# Minibinder variants against a Streptomycetaceae 5-hydroxyisourate hydrolase

The binder covered a patch of strands and adjoining loops on 5-hydroxyisourate hydrolase from Streptomycetaceae, where exposed leucines lie among polar and charged side chains. All structures and outcomes described here were computed, and none was measured in the laboratory.

Target sequence: MSSSRTPHASVSTHILDTSAGRPAEGVAVELSARGTAGRWEPLGDGKTDADGRCTDLPALPDGTTHGRLRFAVEPYLSSRPAGDAVFFPEVTVTFAVAPGEHHHVPLLLSPYGYSVYRGS

Starting minibinder, 87 residues: MSEVLKIVNQLPDDFRARFYRVFRRRGADPDNDLQVFEAVREFLEQAVGLPKRLQALKNLILILLDKEGYDDAQEAIRYYVQAAAAQ

Computed backbone of the complex, before any changes:
Amino acid sequence: MSSSRTPHASVSTHILDTSAGRPAEGVAVELSARGTAGRWEPLGDGKTDADGRCTDLPALPDGTTHGRLRFAVEPYLSSRPAGDAVFFPEVTVTFAVAPGEHHHVPLLLSPYGYSVYRGS
Amino acid sequence: MSEVLKIVNQLPDDFRARFYRVFRRRGADPDNDLQVFEAVREFLEQAVGLPKRLQALKNLILILLDKEGYDDAQEAIRYYVQAAAAQ
């Protein structure tokens, strides 16, 4: 089988705390993939580092058509000094995957709002 | 015109005037993203007395520029412009 000649698509993320004005460290991030069979397969997880980046995410398998990131933000948000109840315990984002491309999918996070976008 | 400069042009008048004082002094090319980002960095570094939301966004943008995360910085700059307009 010669399928190894096609570069695997890949995923990165960056969690930025827009209310504190700094990257969000220590957030668990889970990556899943789906192909034409329609089933989501968990691939792995990681945690964001001091720069808010996750370096442990696996490459997407050949034939992946969609990726999904789950950001487990509740422990991070609950550790903040404000003491507010956590409104978003998690953020889950589904995105289309282009074969052989890198997909940078950051999260801009605050206690009562978030944004997700495709970066470079 | 660079995309980041189009975003900056949406600042309220007083903010935009302060930005353009920096931009012109640096001789920045409006078509050069990196030069526009450097002018944004200096403009933010000179800002004092900001409300808490703008101060947090300034801090985040400066961190992102220091790490050359320009796409992320551009998005954070958009948040800054929106927050400044809501003053």

On binder helix 4, Leu60 rested against target Leu16, Thr18, Gly21 and Arg22, Leu64 touched target Leu16, and Lys67 formed a salt bridge with target Asp51. On helix 5, Asp71 hydrogen-bonded to target Ser120, and Asp72 to target His14 and Tyr117. Binder Glu75 lay against target Tyr117, while Tyr79 met target Thr18, Leu108 and Ser115. Each candidate was built from, and compared with, the best design up to that point, called the working design.

## 1. I63Y and E75L

Together, I63Y and E75L gave worse predicted binding than the starting design. Binder Ile63 had only grazed target Gly21 and Pro23, and Glu75 had lain against target Tyr117. The candidate could not be placed reliably on the target, and this comparison alone could not divide the loss between the changes. Neither was kept.

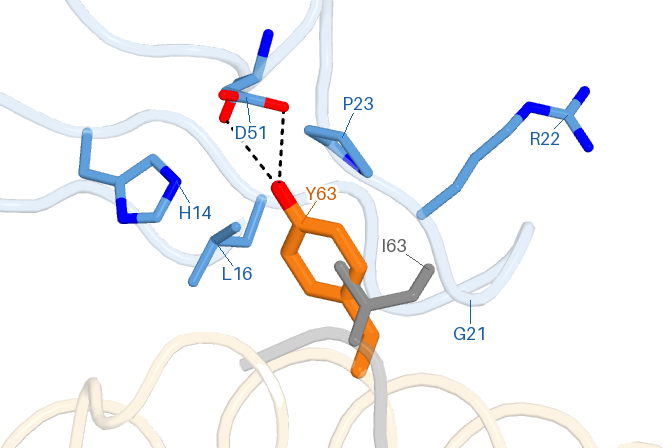
I63Y, with the old side chain in gray, the new one in orange, and target residues including Gly21, Pro23 and Asp51 in blue. In every panel, a dashed line is a polar contact in that particular model; the text counts only contacts that most of the models share.

## 2. E75L

With E75L alone, the binder was expected to underperform the working design. The change removed a charge beside target Tyr117, and no dependable pose emerged to show what leucine did there. It was thus enough to cause a loss in the starting sequence without I63Y, and Glu75 stayed.

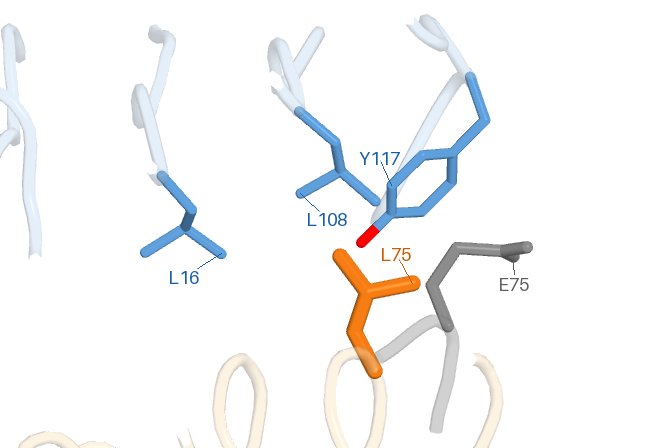
E75L beside target Leu16, Leu108 and Tyr117.

## 3. A76V and Y79Q

According to the model, A76V with Y79Q greatly enhanced binding. Binder Ala76 had made no lasting contact, whereas valine reached target Leu108. Binder Tyr79 had packed against target Thr18, Leu108 and Ser115, with a hydrogen bond to the serine, but glutamine only brushed these residues.

Valine may have added useful nonpolar packing, or removing the bulky ring may have let helix 5 settle more easily. Neither change was tested alone, so the credit belonged to the pair, and both entered the working design.

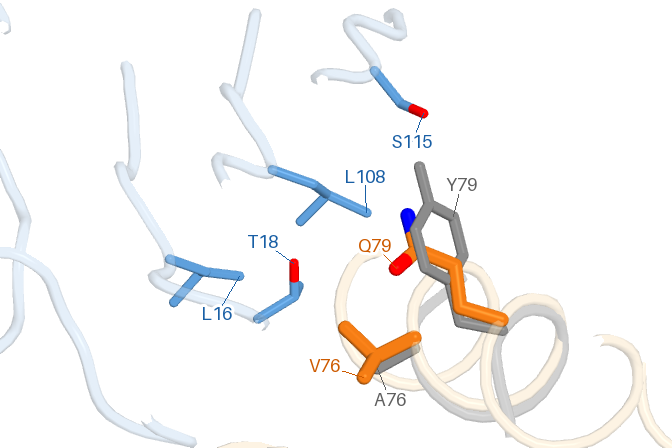
A76V and Y79Q near target Thr18, Leu108 and Ser115.

## 4. I63Y

The computed effect of I63Y was negligible. Where the binder's isoleucine had skimmed target Gly21 and Pro23, tyrosine rested on Pro23 and hydrogen-bonded to target Asp51. The added contacts brought no clear gain, perhaps because an exposed hydrogen bond largely replaces bonds to water. Ile63 was retained.

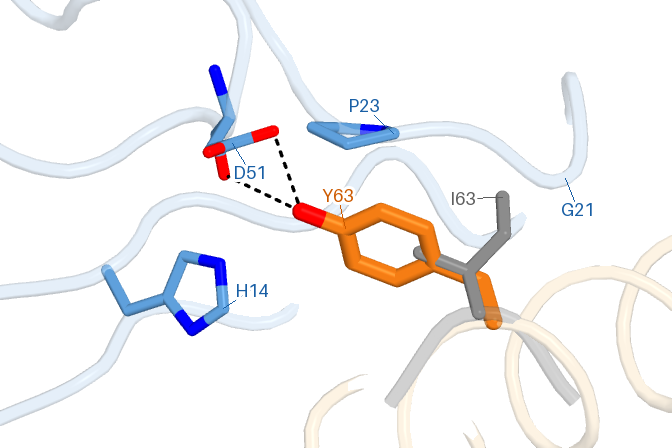
I63Y with target His14, Gly21, Pro23 and Asp51.

## 5. D72W

D72W was predicted to be highly detrimental relative to the working design. Binder Asp72 had been hydrogen-bonded to target His14, His104 and Tyr117, and the tryptophan candidate had no trustworthy pose. A large indole cannot accept hydrogen bonds as a carboxylate does, and it probably crowded this polar site. The change was dropped.

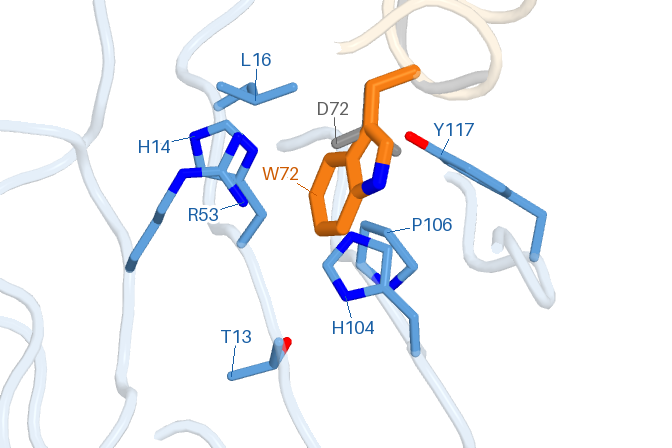
D72W, overlaid on the earlier design's pose, among target His14, Arg53, His104 and Tyr117.

## 6. L60I

Compared with the working design, L60I came out worse in the prediction. Isoleucine preserved the contacts with target Leu16, Thr18 and Gly21 but lost the one with Arg22. Elsewhere, binder Asp71 lost its hydrogen bond to the backbone of target Ser120. Isoleucine is as large as leucine but branches closer to the backbone, so the site appeared sensitive to shape. Leu60 stayed.

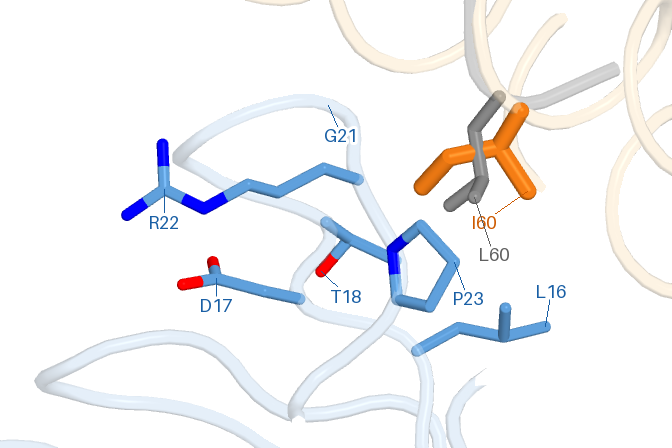
L60I against target Leu16, Thr18, Gly21 and Arg22.

## 7. L60Y

A binder carrying L60Y was expected to fall far short of the working design. Leucine had fitted against target Leu16, Thr18, Gly21 and Arg22, but with tyrosine the binding arrangement became uncertain. The longer, rigid side chain probably did not fit the same space, and it was not adopted.

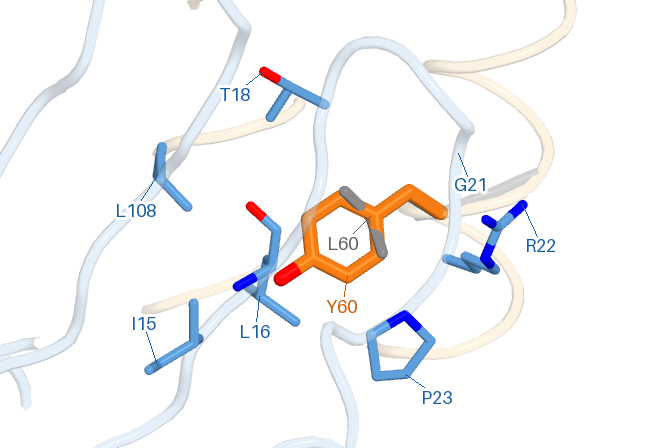
L60Y, superimposed on the earlier design's pose, with target Leu16, Thr18, Arg22 and Leu108.

## 8. G69D

The model indicated that G69D likely strengthened binding. Gly69, in the binder loop between helices 4 and 5, had no persistent target contact. Aspartate formed a salt bridge with target Arg53, and binder Gln79 also gained packing against target Leu108. Supplying a negative partner for the arginine was the most direct explanation, and the change was carried forward.

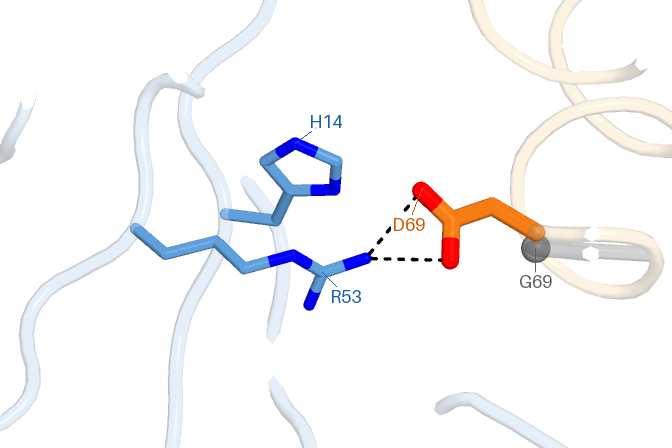
G69D near target His14 and Arg53.

## 9. D71Q

Evaluation of D71Q showed little difference in predicted binding. Binder Asp71 had hydrogen-bonded to the backbone of target Ser120, whereas glutamine simply leaned against that residue. Ser120 ends the target chain and may be mobile, which could make a bond to it worth little. The working design kept Asp71.

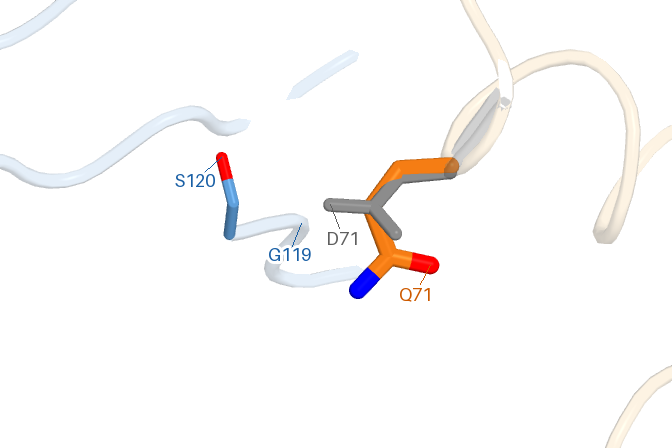
D71Q beside target Gly119 and Ser120.

## 10. D71N and D72E

The combination of D71N and D72E was roughly neutral for modelled binding. Binder Asn71 still hydrogen-bonded to target Ser120. Glu72 kept the bonds to target His14 and His104, lost the one to Tyr117, and added packing on His14 and Leu16 and a salt bridge with target Arg53. A longer acid thus seemed acceptable, at least alongside Asn71, but neither change was retained.

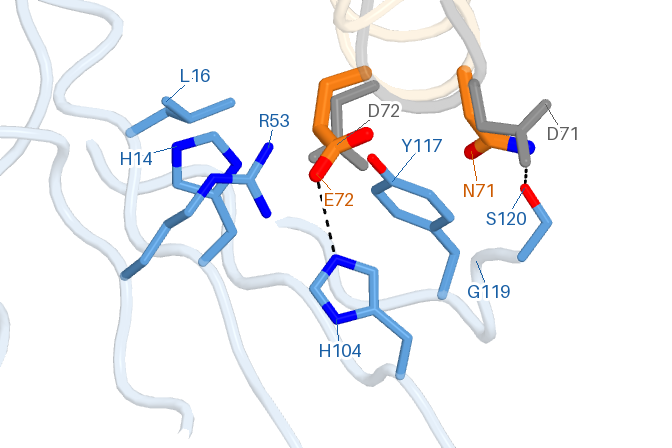
D71N and D72E with target His14, Arg53, His104, Tyr117 and Ser120.

## 11. E75D

Set against the working design, E75D gave far worse predicted binding. Both glutamate and aspartate lay against target Tyr117, so the contacts did not explain the loss. Aspartate holds its charge closer to the backbone and is less favorable in helices, either of which might have mattered. The candidate was set aside.

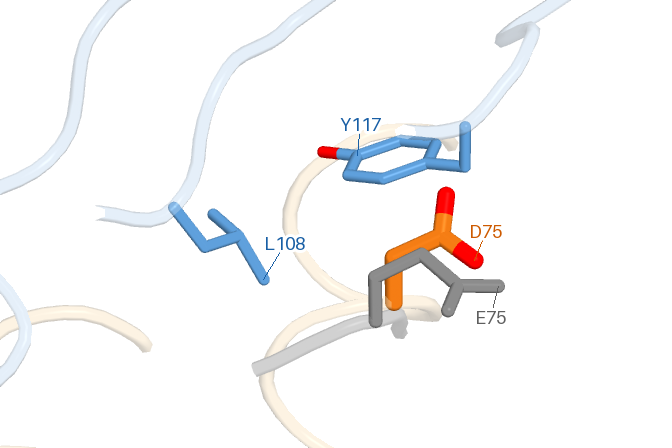
E75D next to target Leu108 and Tyr117.

## 12. L60Y

With L60Y included, now alongside Asp69, the binder was again expected to perform far below the working design. Leucine's packing against target Leu16, Thr18, Gly21 and Arg22 gave way to an unresolved pose. The salt bridge gained in the binder loop apparently could not compensate, and Leu60 remained.

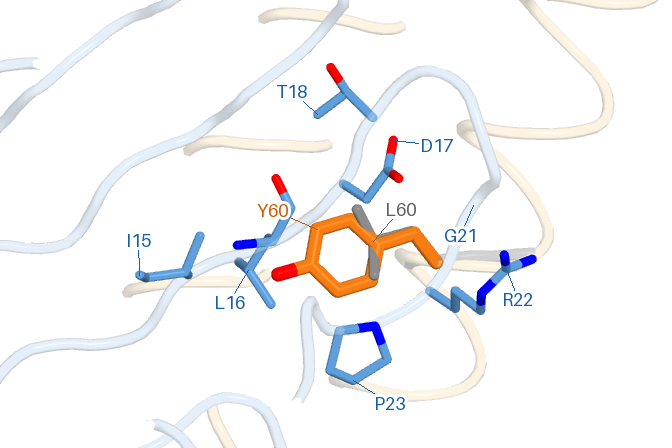
L60Y, placed on the earlier design's pose, near target Leu16, Thr18, Gly21 and Arg22.

## 13. E75L

By the model's account, E75L improved binding this time. Leucine lay against target Tyr117 as glutamate had. Binder Ile63 gained contact with target Arg22, while Asp72 lost its hydrogen bond to target Tyr117.

A nonpolar side chain can suit an aromatic ring, yet the same change had been unfavorable in candidate 2. The working design had since acquired Val76, Gln79 and Asp69, which may have seated helix 5 so that leucine became useful. Which of them mattered was not established. E75L was carried forward.

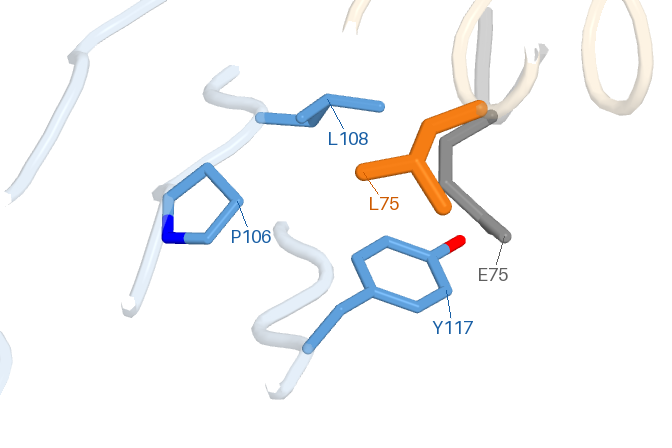
E75L with target Pro106, Leu108 and Tyr117.

## 14. A56I and L75I

The computed verdict on A56I with L75I was strongly unfavorable. Binder Ala56 had sat against target Ser19, and Leu75 against target Tyr117, but the candidate had no well-defined placement. Isoleucine could have been too bulky at the first position or poorly shaped for the second. The effects were not separated, and both changes were discarded.

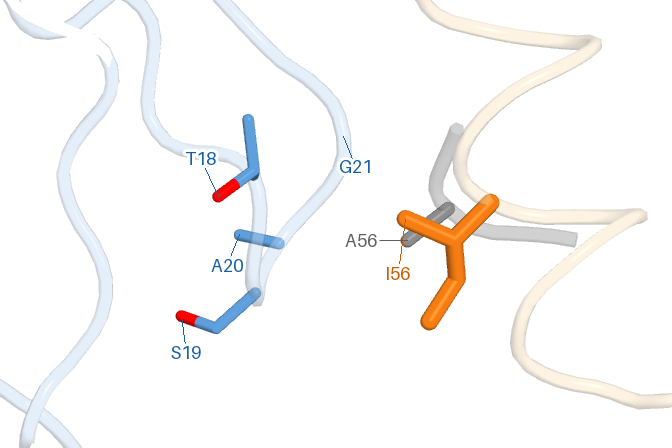
A56I beside target Thr18, Ser19, Ala20 and Gly21.

## 15. Q79E

Q79E was predicted to be about neutral relative to the working design. Glutamate preserved the packing on target Leu108 and the hydrogen bond to Ser115, and added a bond to target Tyr117. The cost of partly removing a charge from water may have offset that addition. Gln79 was kept.

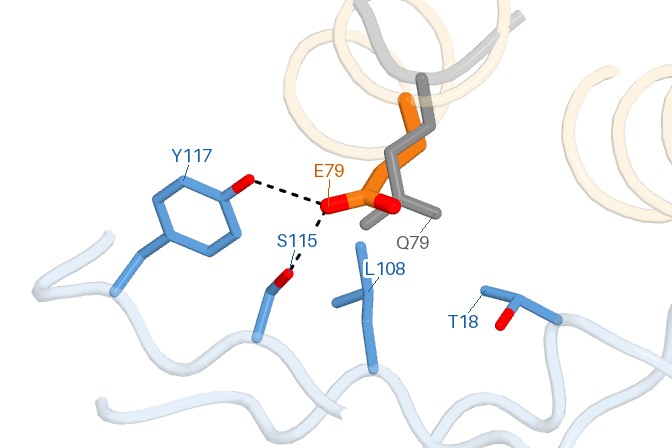
Q79E among target Thr18, Leu108, Ser115 and Tyr117.

## 16. L64K

L64K ranked far below the working design in predicted binding. Binder Leu64 had made a hydrophobic contact with target Leu16, and the lysine candidate could not be positioned with confidence. Bringing a charge onto this nonpolar surface was the probable cause. Leu64 stayed.

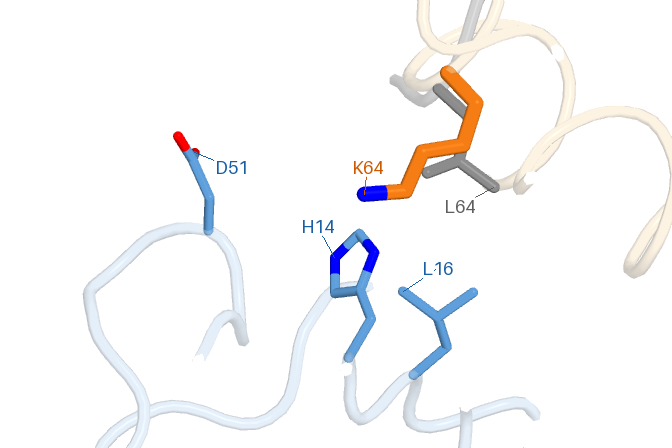
L64K near target His14, Leu16 and Asp51.

## 17. I63R

With I63R in place, the binder was expected to track the working design closely. Arginine kept the contact with target Pro23, gave up the one with Arg22, and formed a salt bridge with target Asp51. As with tyrosine at this position, reaching Asp51 produced no evident advantage, and Ile63 remained.

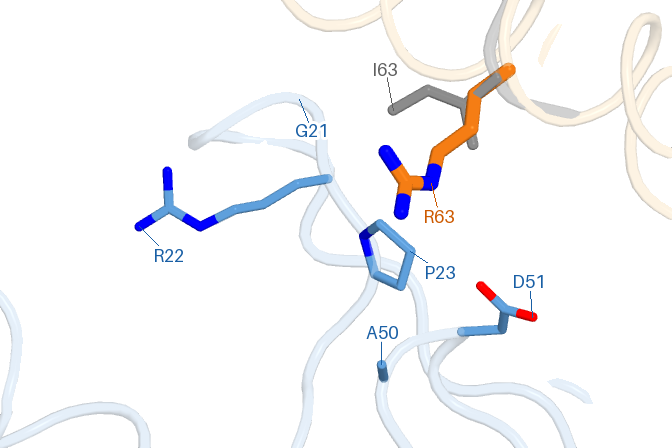
I63R with target Arg22, Pro23 and Asp51.

## 18. L57T

The model suggested that L57T diminished binding. On binder helix 4, Leu57 had packed against target Thr18, which the shorter threonine scarcely reached. Reduced nonpolar contact plausibly accounted for the loss, perhaps together with threonine's lower preference for helices. The change was not kept.

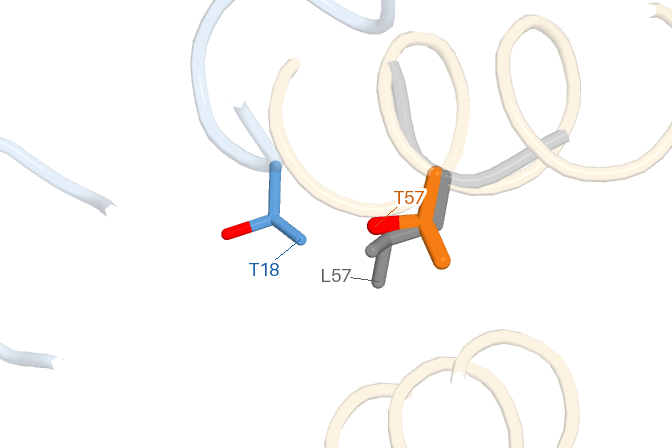
L57T facing target Thr18.

## 19. D72N

When D72N was assessed, predicted binding fell sharply. Asparagine kept the hydrogen bond to target His14 and touched Leu16, but lost the bond to target His104. Binder Leu75 gained contact with target Leu108, while Ile63 lost its packing on target Arg22 and Pro23. Because asparagine is close to aspartate in size, the result pointed to a need for the carboxylate, consistent with the tolerance of glutamate in candidate 10. Asp72 was retained.

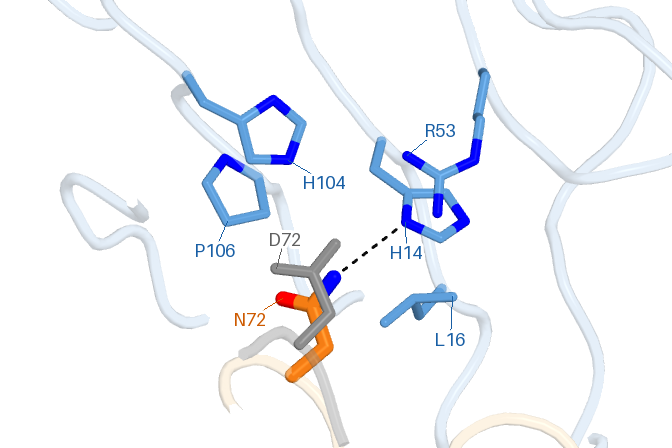
D72N among target His14, Leu16, Arg53 and His104.

## The final design and the target's preferences

The best design overall was candidate 13, which carried G69D, E75L, A76V and Y79Q. Its predicted binding was far better than that of the starting design, and its interface was modelled with confidence.

Final sequence: MSEVLKIVNQLPDDFRARFYRVFRRRGADPDNDLQVFEAVREFLEQAVGLPKRLQALKNLILILLDKEDYDDAQLVIRQYVQAAAAQ

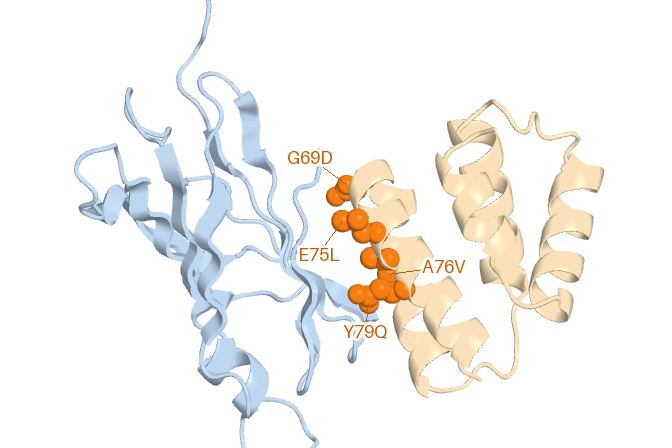
The whole final complex, with the target in pale blue, the binder in pale orange, and side chains that differ from the start as orange spheres.

On binder helix 4, the predictions favored leucines at positions 57, 60 and 64, covering the target surface around Leu16 and Thr18. They also favored acids at binder positions 69 and 72, the first paired with target Arg53 and the second bonded to target His14 and His104. Farther along helix 5, Val76 and Gln79 were favored as a pair near target Leu108, and glutamate served about equally at 79. Leucine at binder position 75, against target Tyr117, was preferred only once the other retained changes were present.

The predictions argued against tyrosine or isoleucine at binder position 60, threonine at 57, lysine at 64, a side chain without a carboxylate at 72, aspartate at 75, and isoleucines at 56 and 75 together. Positions 63 and 71 were tolerant, but different polar contacts there brought no clear benefit. Overall, the modelled interface favored closely fitting aliphatic side chains next to acids directed at the target's histidines and Arg53.